Questions about an antibody Fv against the acetolactate synthase small subunit

The starting design is an antibody Fv modelled against the small subunit of Permianibacter acetolactate synthase, or possibly one domain of it.

Target: MESVMFLTVRNNEGALERLLRVTRHRGFAVQSLQVQNSRSQDIYDVTLRLTGERATENLSRQLGKLVDVMSVNAVAEPMLLRSAV

Starting design: VH: EVQLVESGGDLVKPGGSLKLSCAASGFTSSNSNLSWVRQTPDKRLEWVATIYTKSDVIYYPDTVKGRFTISRDNAKNTLYLQMSSLKSEDTAMYYCTRSEYENGYWRNRFDYWGQGTSVTVSS VL: NIMMTQSPSSLAVSAGEKVTMNCKSSQSNQFAEFAAYFLAWYQQKPGQSPKLLIYWASIRASGVPDRFTGSGSGTDFTLTISSVQTEDLAVYYCHQNFFFHQSTFGGGTKLEIK

Backbone model:
Amino acid sequence: MESVMFLTVRNNEGALERLLRVTRHRGFAVQSLQVQNSRSQDIYDVTLRLTGERATENLSRQLGKLVDVMSVNAVAEPMLLRSAV
Amino acid sequence: EVQLVESGGDLVKPGGSLKLSCAASGFTSSNSNLSWVRQTPDKRLEWVATIYTKSDVIYYPDTVKGRFTISRDNAKNTLYLQMSSLKSEDTAMYYCTRSEYENGYWRNRFDYWGQGTSVTVSS
Amino acid sequence: NIMMTQSPSSLAVSAGEKVTMNCKSSQSNQFAEFAAYFLAWYQQKPGQSPKLLIYWASIRASGVPDRFTGSGSGTDFTLTISSVQTEDLAVYYCHQNFFFHQSTFGGGTKLEIK
Repeated sequence: MESVMFLTVRNNEGALERLLRVTRHRGFAVQSLQVQNSRSQDIYDVTLRLTGERATENLSRQLGKLVDVMSVNAVAEPMLLRSAV
Repeated sequence: EVQLVESGGDLVKPGGSLKLSCAASGFTSSNSNLSWVRQTPDKRLEWVATIYTKSDVIYYPDTVKGRFTISRDNAKNTLYLQMSSLKSEDTAMYYCTRSEYENGYWRNRFDYWGQGTSVTVSS
Repeated sequence: NIMMTQSPSSLAVSAGEKVTMNCKSSQSNQFAEFAAYFLAWYQQKPGQSPKLLIYWASIRASGVPDRFTGSGSGTDFTLTISSVQTEDLAVYYCHQNFFFHQSTFGGGTKLEIK
């Protein structure tokens, strides 16, 4: 299952490392990470492409709890809606 | 049933101030991203401000940054927009909207809109 | 920021006719493959506030008749009404955001019924 997340992240020291650590700990493989300065040098727009066997809602919630992460916007919705539950 | 009801729109002079309110019902507003979107007389829609759940994360476009302040009172289930240094370009119908948010997901859409409150800035 | 261009700005048709309107994003190629997931259409009838019509470019919101069809990908998106009804008189807006601070609406397409 492939997903993408768009995150707004404060440029605190170690912020990207913490984001990646949580992502890997939750069982997702990182396919790509793209980081751009958005509005100021203190804030980054982050695009994170992932693969994993789990639904992404729990990961989105955990990433949103990080002090560095201001917002999370996930794309895997159509694949989740197609699952028979 | 989800409802958003705006109030506080008025006629004000350039340089003036005004505070808009949005009463939310049918959901817990602290669990949703809430936004203000305005519609100018030429019918264009312009996003004005967003406040996120569970944090002090707030966004503004450059056109209003430093002049407008979004806030909410969770005990009253109410969203506010404090406007200052008003310009004629701020003349619009101001809508309160909800960005759908469930279980850590952002749906990237405005799923409910209030009926709007009219602000006219005129000398 | 993303700029959204809608065309035509207005059109008038008879009830029962098929209508197609377009929305084009200035989004660069870097995110074009995901653009559909962040595109929505809104309907605003005279005297009313906007109402969510279509999200993820093609999924109808609850209660939206199946005569409304959204399609497109990359930078080009289309809203189609297969058989226009008199109650479809409205302005239709497209909207896109990848990050919340980049929320952008198109200029709208006004649909009139002859």

Numbering runs sequentially along each chain. Binder residues are marked VH or VL, and unmarked residues belong to the target. All structures and binding effects here come from computation rather than measurement.

The Fv lies across the target's strands. VL Phe31, Phe38, Phe98 and Phe99 gather around Phe6, while VL Glu33 forms a salt bridge with Arg49. CDR-H2 covers Met70 and Ser71, and CDR-H3 runs along Val72 to Ala74. This design is the first incumbent, the running best from which each mutant is made and against which it is judged.

1. Q: What does VH N103G/VH Y105V/VL F34Y do? VH Asn103 grazes Glu57, VH Tyr105 hydrogen-bonds to Thr56 and lies against Glu57 and Ala74, and VL Phe34 meets Val4 and Arg49. A: Predicted binding hardly changes. The VH positions lose most of their contact, while VL Tyr34 adds Phe6, Pro78 and a hydrogen bond to Arg49. These changes may offset each other.

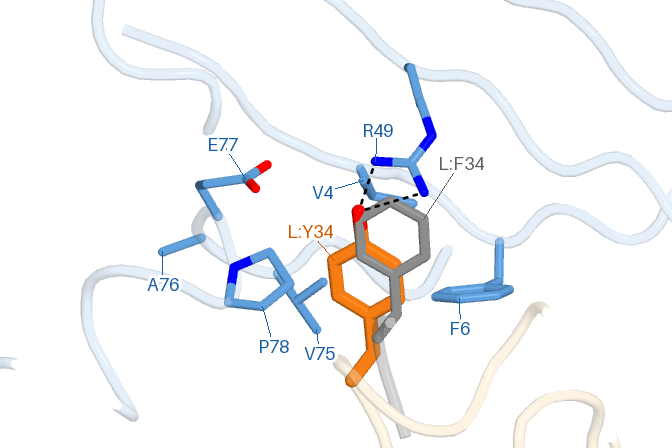
VL F34Y near Val4, Phe6 and Arg49, with the old side chain gray, the new one orange and target residues blue. The close-ups each come from a single predicted structure, whose polar contacts are dashed; the text follows the consensus of the predictions, so the two can differ.

2. Q: VL Gln30, in CDR-L1, hydrogen-bonds to Gln34 and Gln36. What happens with VL Q30Y? A: The mutant is expected to be a weaker binder. Its pose is too uncertain to interpret, though a rigid ring may struggle to replace glutamine's bonds in this setting.

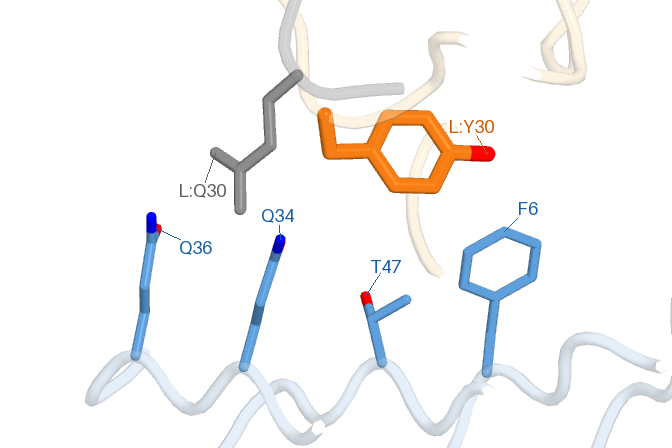
VL Q30Y near Gln34, Gln36 and Thr47.

3. Q: How does VH Y59S/VH N108W/VL F99Y fare? VH Tyr59 covers Thr8 and Met70, VH Asn108 bonds to Asn73, and VL Phe99 touches Phe6 and Asp45. A: The predicted effect is neutral. The pose shifts and VH Ser59 disengages, but VH Trp108 keeps the Asn73 bond and reaches Ser71. VL Tyr99 adds a bond to Thr47, perhaps helping to compensate.

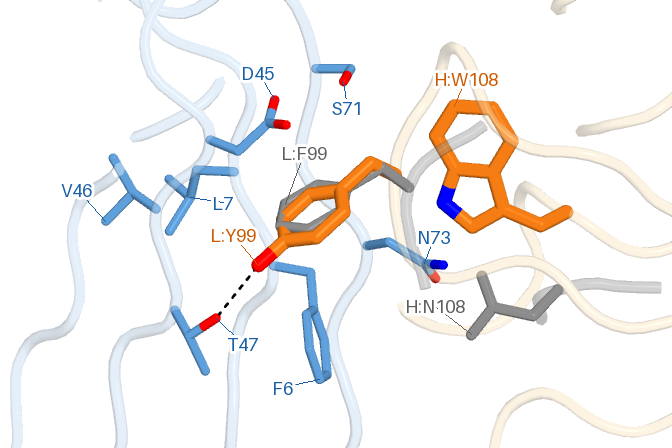
VL F99Y and VH N108W near Phe6, Asp45, Thr47 and Asn73.

4. Q: VH Arg107, in CDR-H3, has no stable target contact. What of VH R107K? A: No real change in affinity is expected. Lysine keeps the charge and likewise stays unengaged.

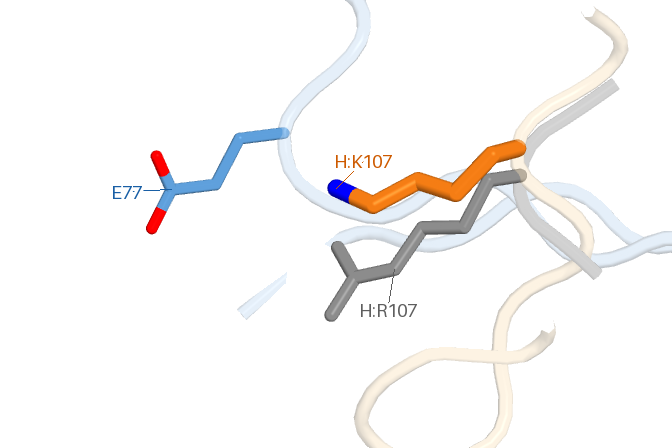
VH R107K near Glu77.

5. Q: And VH R107L, which removes that unpaired charge? A: Predicted binding stays level. Leucine only brushes Met79, and VH Tyr59 picks up a bond to Ser71. The charge seems dispensable in this pose.

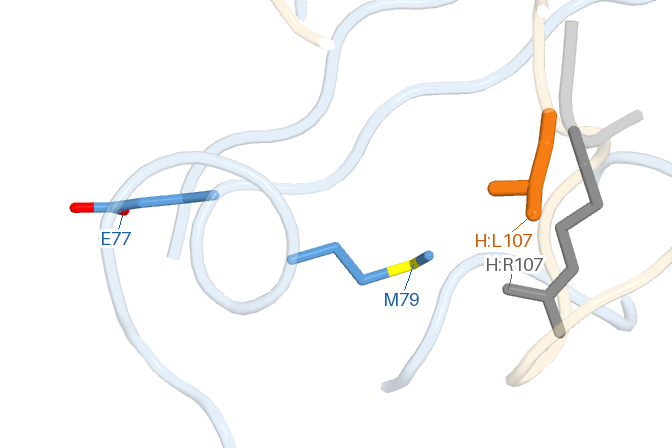
VH R107L near Glu77 and Met79.

6. Q: What does VH Y105H do to the ring that engages Thr56, Glu57 and Ala74? A: Neither gain nor loss is predicted. Histidine only skims Thr56 and Ala74, suggesting that the tyrosine's contacts contribute little overall.

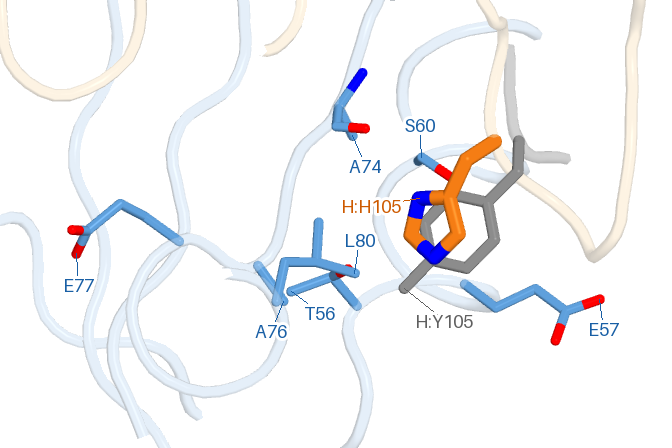
VH Y105H near Thr56, Glu57 and Ala74.

7. Q: What about VH N103G/VL F31L/VL F34Y? The old residues touch, respectively, Glu57 lightly, Phe6 and Thr47, and Val4 and Arg49. A: Affinity is expected to stay about the same. VL Leu31 keeps Phe6 but loses Thr47, and VL Tyr34 adds Pro78 without bonding to Arg49. Most of the hydrophobic cover survives, which may explain the tolerance.

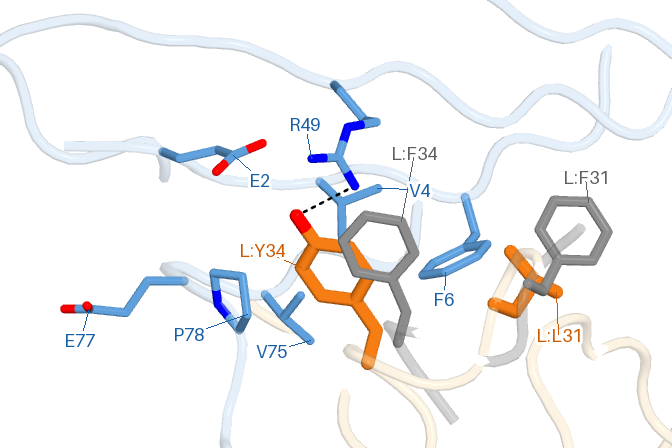
VL F34Y and VL F31L near Val4, Phe6 and Arg49.

8. Q: VH Y59I/VH Y105V/VL Y37V replaces tyrosines at Thr8 and Met70, at Thr56, Glu57 and Ala74, and at Val75, respectively. What follows? A: The prediction barely moves. VH Val105 disengages, but VH Ile59 retains Met70 and VL Val37 retains Val75. Smaller aliphatic groups apparently suffice for these greasy spots.

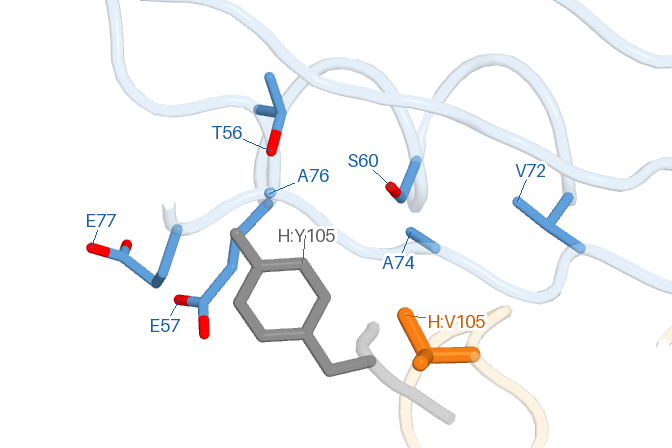
VH Y105V near Thr56, Glu57 and Ala74.

9. Q: What comes of VH Y59S/VL F34Y/VL N97D? VH Tyr59 covers Thr8 and Met70, VL Phe34 meets Val4 and Arg49, and VL Asn97 has no lasting contact. A: The predicted effect is negligible. Neither VH Ser59 nor VL Asp97 engages, while VL Tyr34 bonds to Arg49. VL Phe100 takes over Thr8 and Met70, possibly making up for the missing ring.

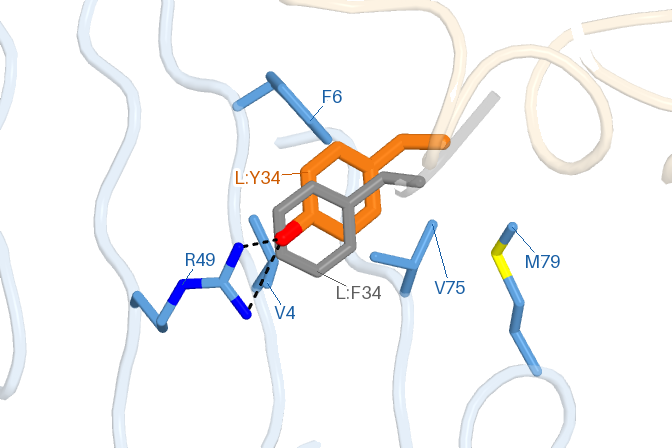
VL F34Y near Val4, Phe6, Arg49 and Val75.

10. Q: VH Asn108 hydrogen-bonds to Asn73. How does VH N108L compare? A: It is expected to bind about as well. Leucine rests against Asn73 without the bond, so simple contact seems enough.

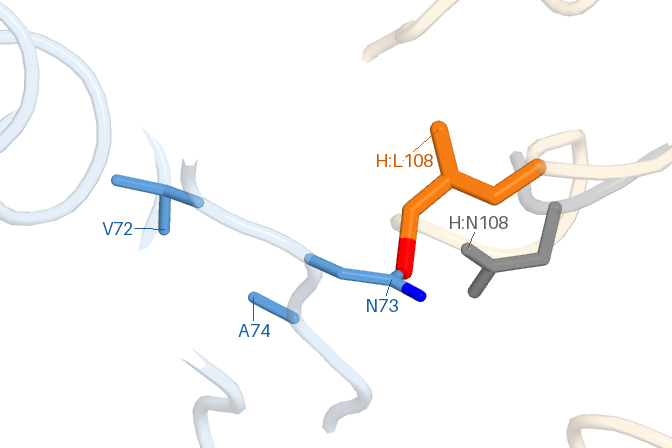
VH N108L near Val72, Asn73 and Ala74.

11. Q: What does VH R107L/VL Q30Y/VL F34Y do? VH Arg107 is free, VL Gln30 bonds to Gln34 and Gln36, and VL Phe34 meets Val4 and Arg49. A: The combination is expected to reduce affinity, and no reliable pose emerges. VL Q30Y is the likeliest cause, given its similar effect alone.

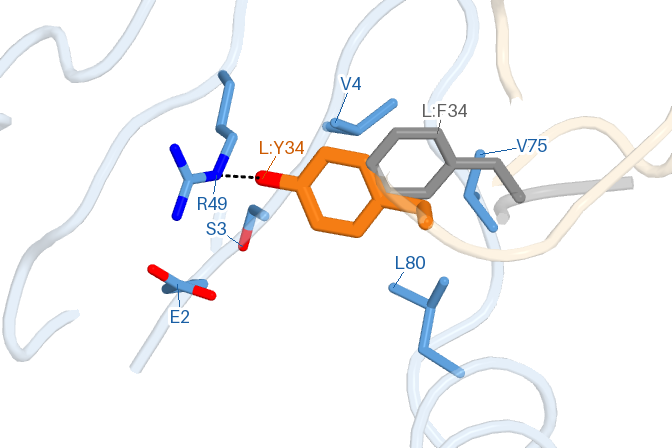
VL F34Y near Val4, Arg49 and Val75.

12. Q: VL Phe31 touches Phe6 and Thr47. What does VL F31L do alone? A: Predicted affinity is essentially unchanged. Leucine keeps only Phe6, which evidently does not need an aromatic partner here.

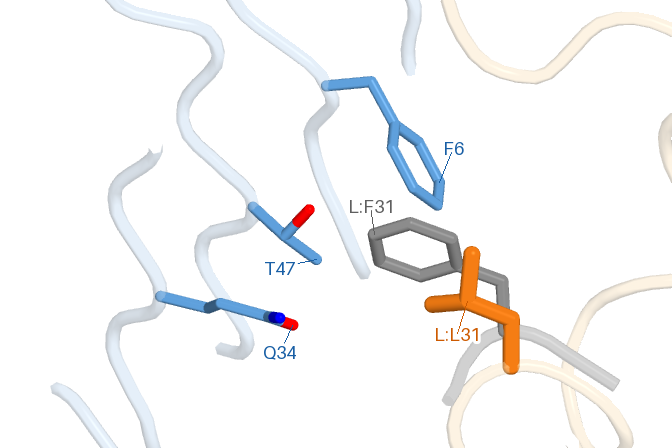
VL F31L near Phe6, Gln34 and Thr47.

13. Q: How does VH S55E/VH Y105S/VL Y37L fare? VH Ser55 has no stable contact, VH Tyr105 engages Thr56, Glu57 and Ala74, and VL Tyr37 touches Val75. A: The predicted effect is positive, and this mutant becomes the incumbent. VH Glu55 stays free, while VL Leu37 reaches Phe6, Val75 and Ser83. VH Ser105 and VH Arg107 bond to the Ala74 backbone, and VH Trp106 pairs backbone to backbone with Val72. The VH Asn108 bond and the VL Phe38 contact with Val75 lapse. A small polar residue may let CDR-H3 settle against the strand, but no single mutation can be credited.

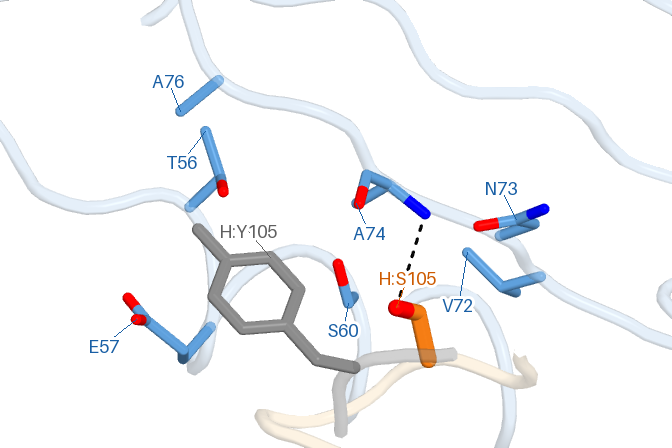
VH Y105S near Val72, Asn73 and Ala74.

14. Q: VL Phe34 now touches Val4, Phe6, Thr47, Arg49 and Leu80. What does VL F34Y do by itself? A: It is expected to enhance affinity and joins the incumbent. The ring keeps Val4, Phe6 and Thr47, and the tyrosine hydrogen-bonds to Arg49, although Leu80 is lost and VH Ser105 eases off Ala74. The bond plausibly helps, but it also appeared in earlier neutral combinations, so context seems to matter.

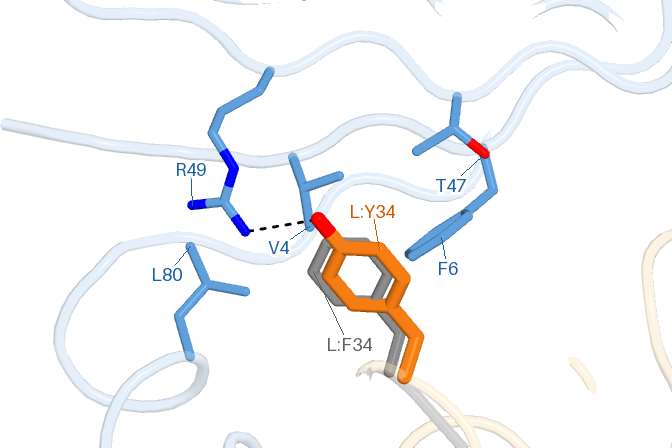
VL F34Y near Val4, Phe6, Thr47 and Arg49.

15. Q: What about VH Y59E/VH G104D/VL Q102L? VH Tyr59 rests on Thr8, VH Gly104 skims Ser60, Arg61 and Val72, and VL Gln102 bonds to Asp45. A: The predicted loss is large, and the complex cannot be placed with confidence. The new carboxylates may be costly to bury, or CDR-H3 may need its glycine, but the cause is unresolved.

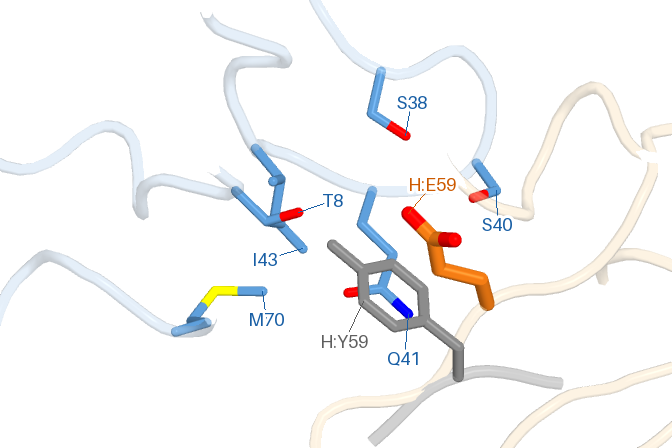
VH Y59E near Thr8, Ile43 and Met70.

16. Q: VL Ile59, in CDR-L2, leans on Arg82. What happens with VL I59T? A: The predicted effect is negative. Threonine only grazes Met79, although VL Leu37 gains Leu80. The smaller, more polar side chain probably covers this helix less well.

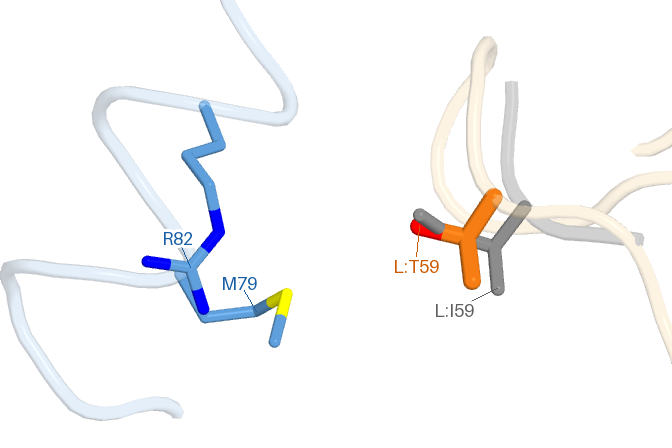
VL I59T near Met79 and Arg82.

17. Q: What does VH Y52L/VH G104Y/VL L37Q do? VH Tyr52 covers Met70 and Ser71, VH Gly104 skims Ser60, Arg61 and Val72, and VL Leu37 meets Phe6, Val75 and Ser83. A: A weaker binder is expected. The pose shifts, VH Leu52 retains only faint contact, VH Tyr104 meets Arg61, and VL Gln37 gives up Phe6 and Ser83 while bonding to the Ala76 backbone. CDR-H3 loses its bonds to Val72 and Asn73, which new bonds around VH Tyr59 apparently cannot offset.

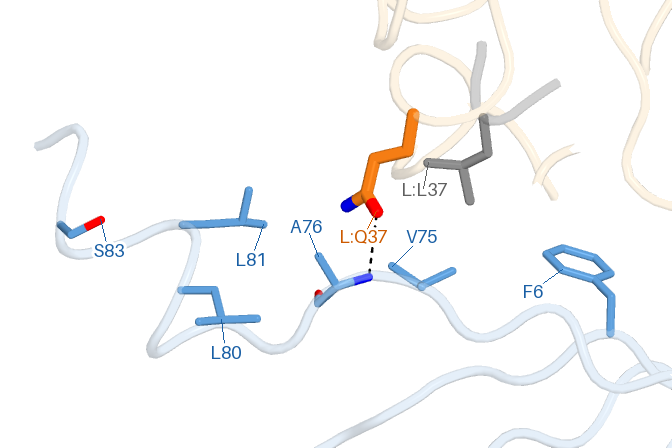
VL L37Q near Phe6, Val75, Ala76 and Ser83.

18. Q: How does VH N33H/VL Q30Y/VL Q102L fare? VH Asn33 grazes Ser71, VL Gln30 now only brushes Gln36, and VL Gln102 bonds to Asp45. A: The predicted gain is large, making this the incumbent. VH His33 bonds to Ser71, and VL Tyr30 lies over Gln34 and Gln36 and bonds to Thr47. VL Leu102 merely skims Arg39. VH Tyr52 gains a bond to Thr8, while VH Lys54 loses one to Gly64. Unlike in the starting design, VL Gln30 has no bonds to forfeit, which may explain why tyrosine is now accommodated. The individual contributions remain unseparated.

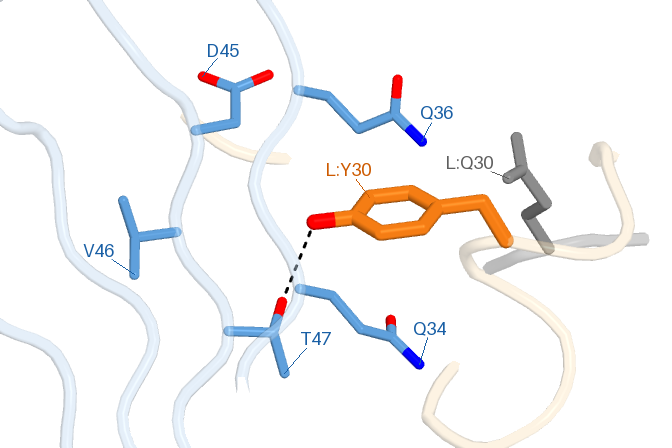
VL Q30Y near Gln34, Gln36 and Thr47.

The best design carries VH N33H/S55E/Y105S and VL Q30Y/F34Y/Y37L/Q102L. It is expected to be a much stronger binder than the start, and its interface is modelled with confidence.

Final design: VH: EVQLVESGGDLVKPGGSLKLSCAASGFTSSNSHLSWVRQTPDKRLEWVATIYTKEDVIYYPDTVKGRFTISRDNAKNTLYLQMSSLKSEDTAMYYCTRSEYENGSWRNRFDYWGQGTSVTVSS VL: NIMMTQSPSSLAVSAGEKVTMNCKSSQSNYFAEYAALFLAWYQQKPGQSPKLLIYWASIRASGVPDRFTGSGSGTDFTLTISSVQTEDLAVYYCHQNFFFHLSTFGGGTKLEIK

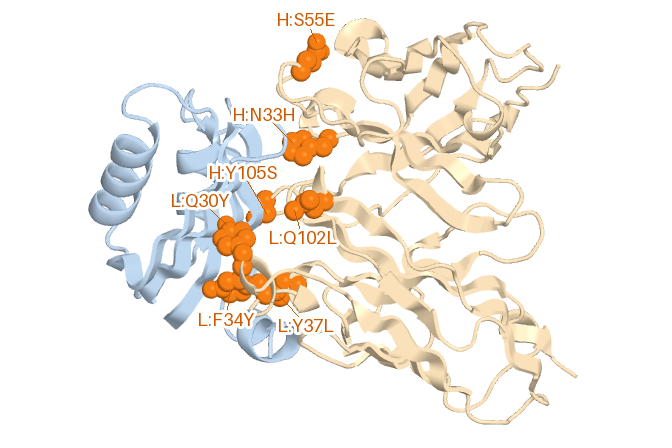
The whole final complex, with the target pale blue, the binder pale orange and side chains that differ from the start as orange spheres.

What does this target want? The predictions favor hydrophobic cover around Val4, Phe6 and Val75, supplied by VL Tyr34, Leu37, Phe38 and Phe99, with polar partners at its rim. Arg49 takes VL Glu33 and VL Tyr34, the clearest single predicted gain. Thr47 takes VL Tyr30, though only in the later setting.

Along Met70 to Ala74, they favor an aromatic VH Tyr52, a hydrogen-bonding VH His33 and a small VH Ser105, with VH Trp106 and Arg107 bonding to the strand's backbone. Salt bridges from VH Asp56 to Arg10 and VH Asp62 to Arg39 complete the modelled edge.

They disfavor threonine in place of VL Ile59, and tyrosine at VL 30 while glutamine still holds its bonds. Replacing VH Gly104, making VH 59 acidic, shrinking VH Tyr52 and making VL 37 polar also call for caution, although each appears only within a combination predicted to weaken binding.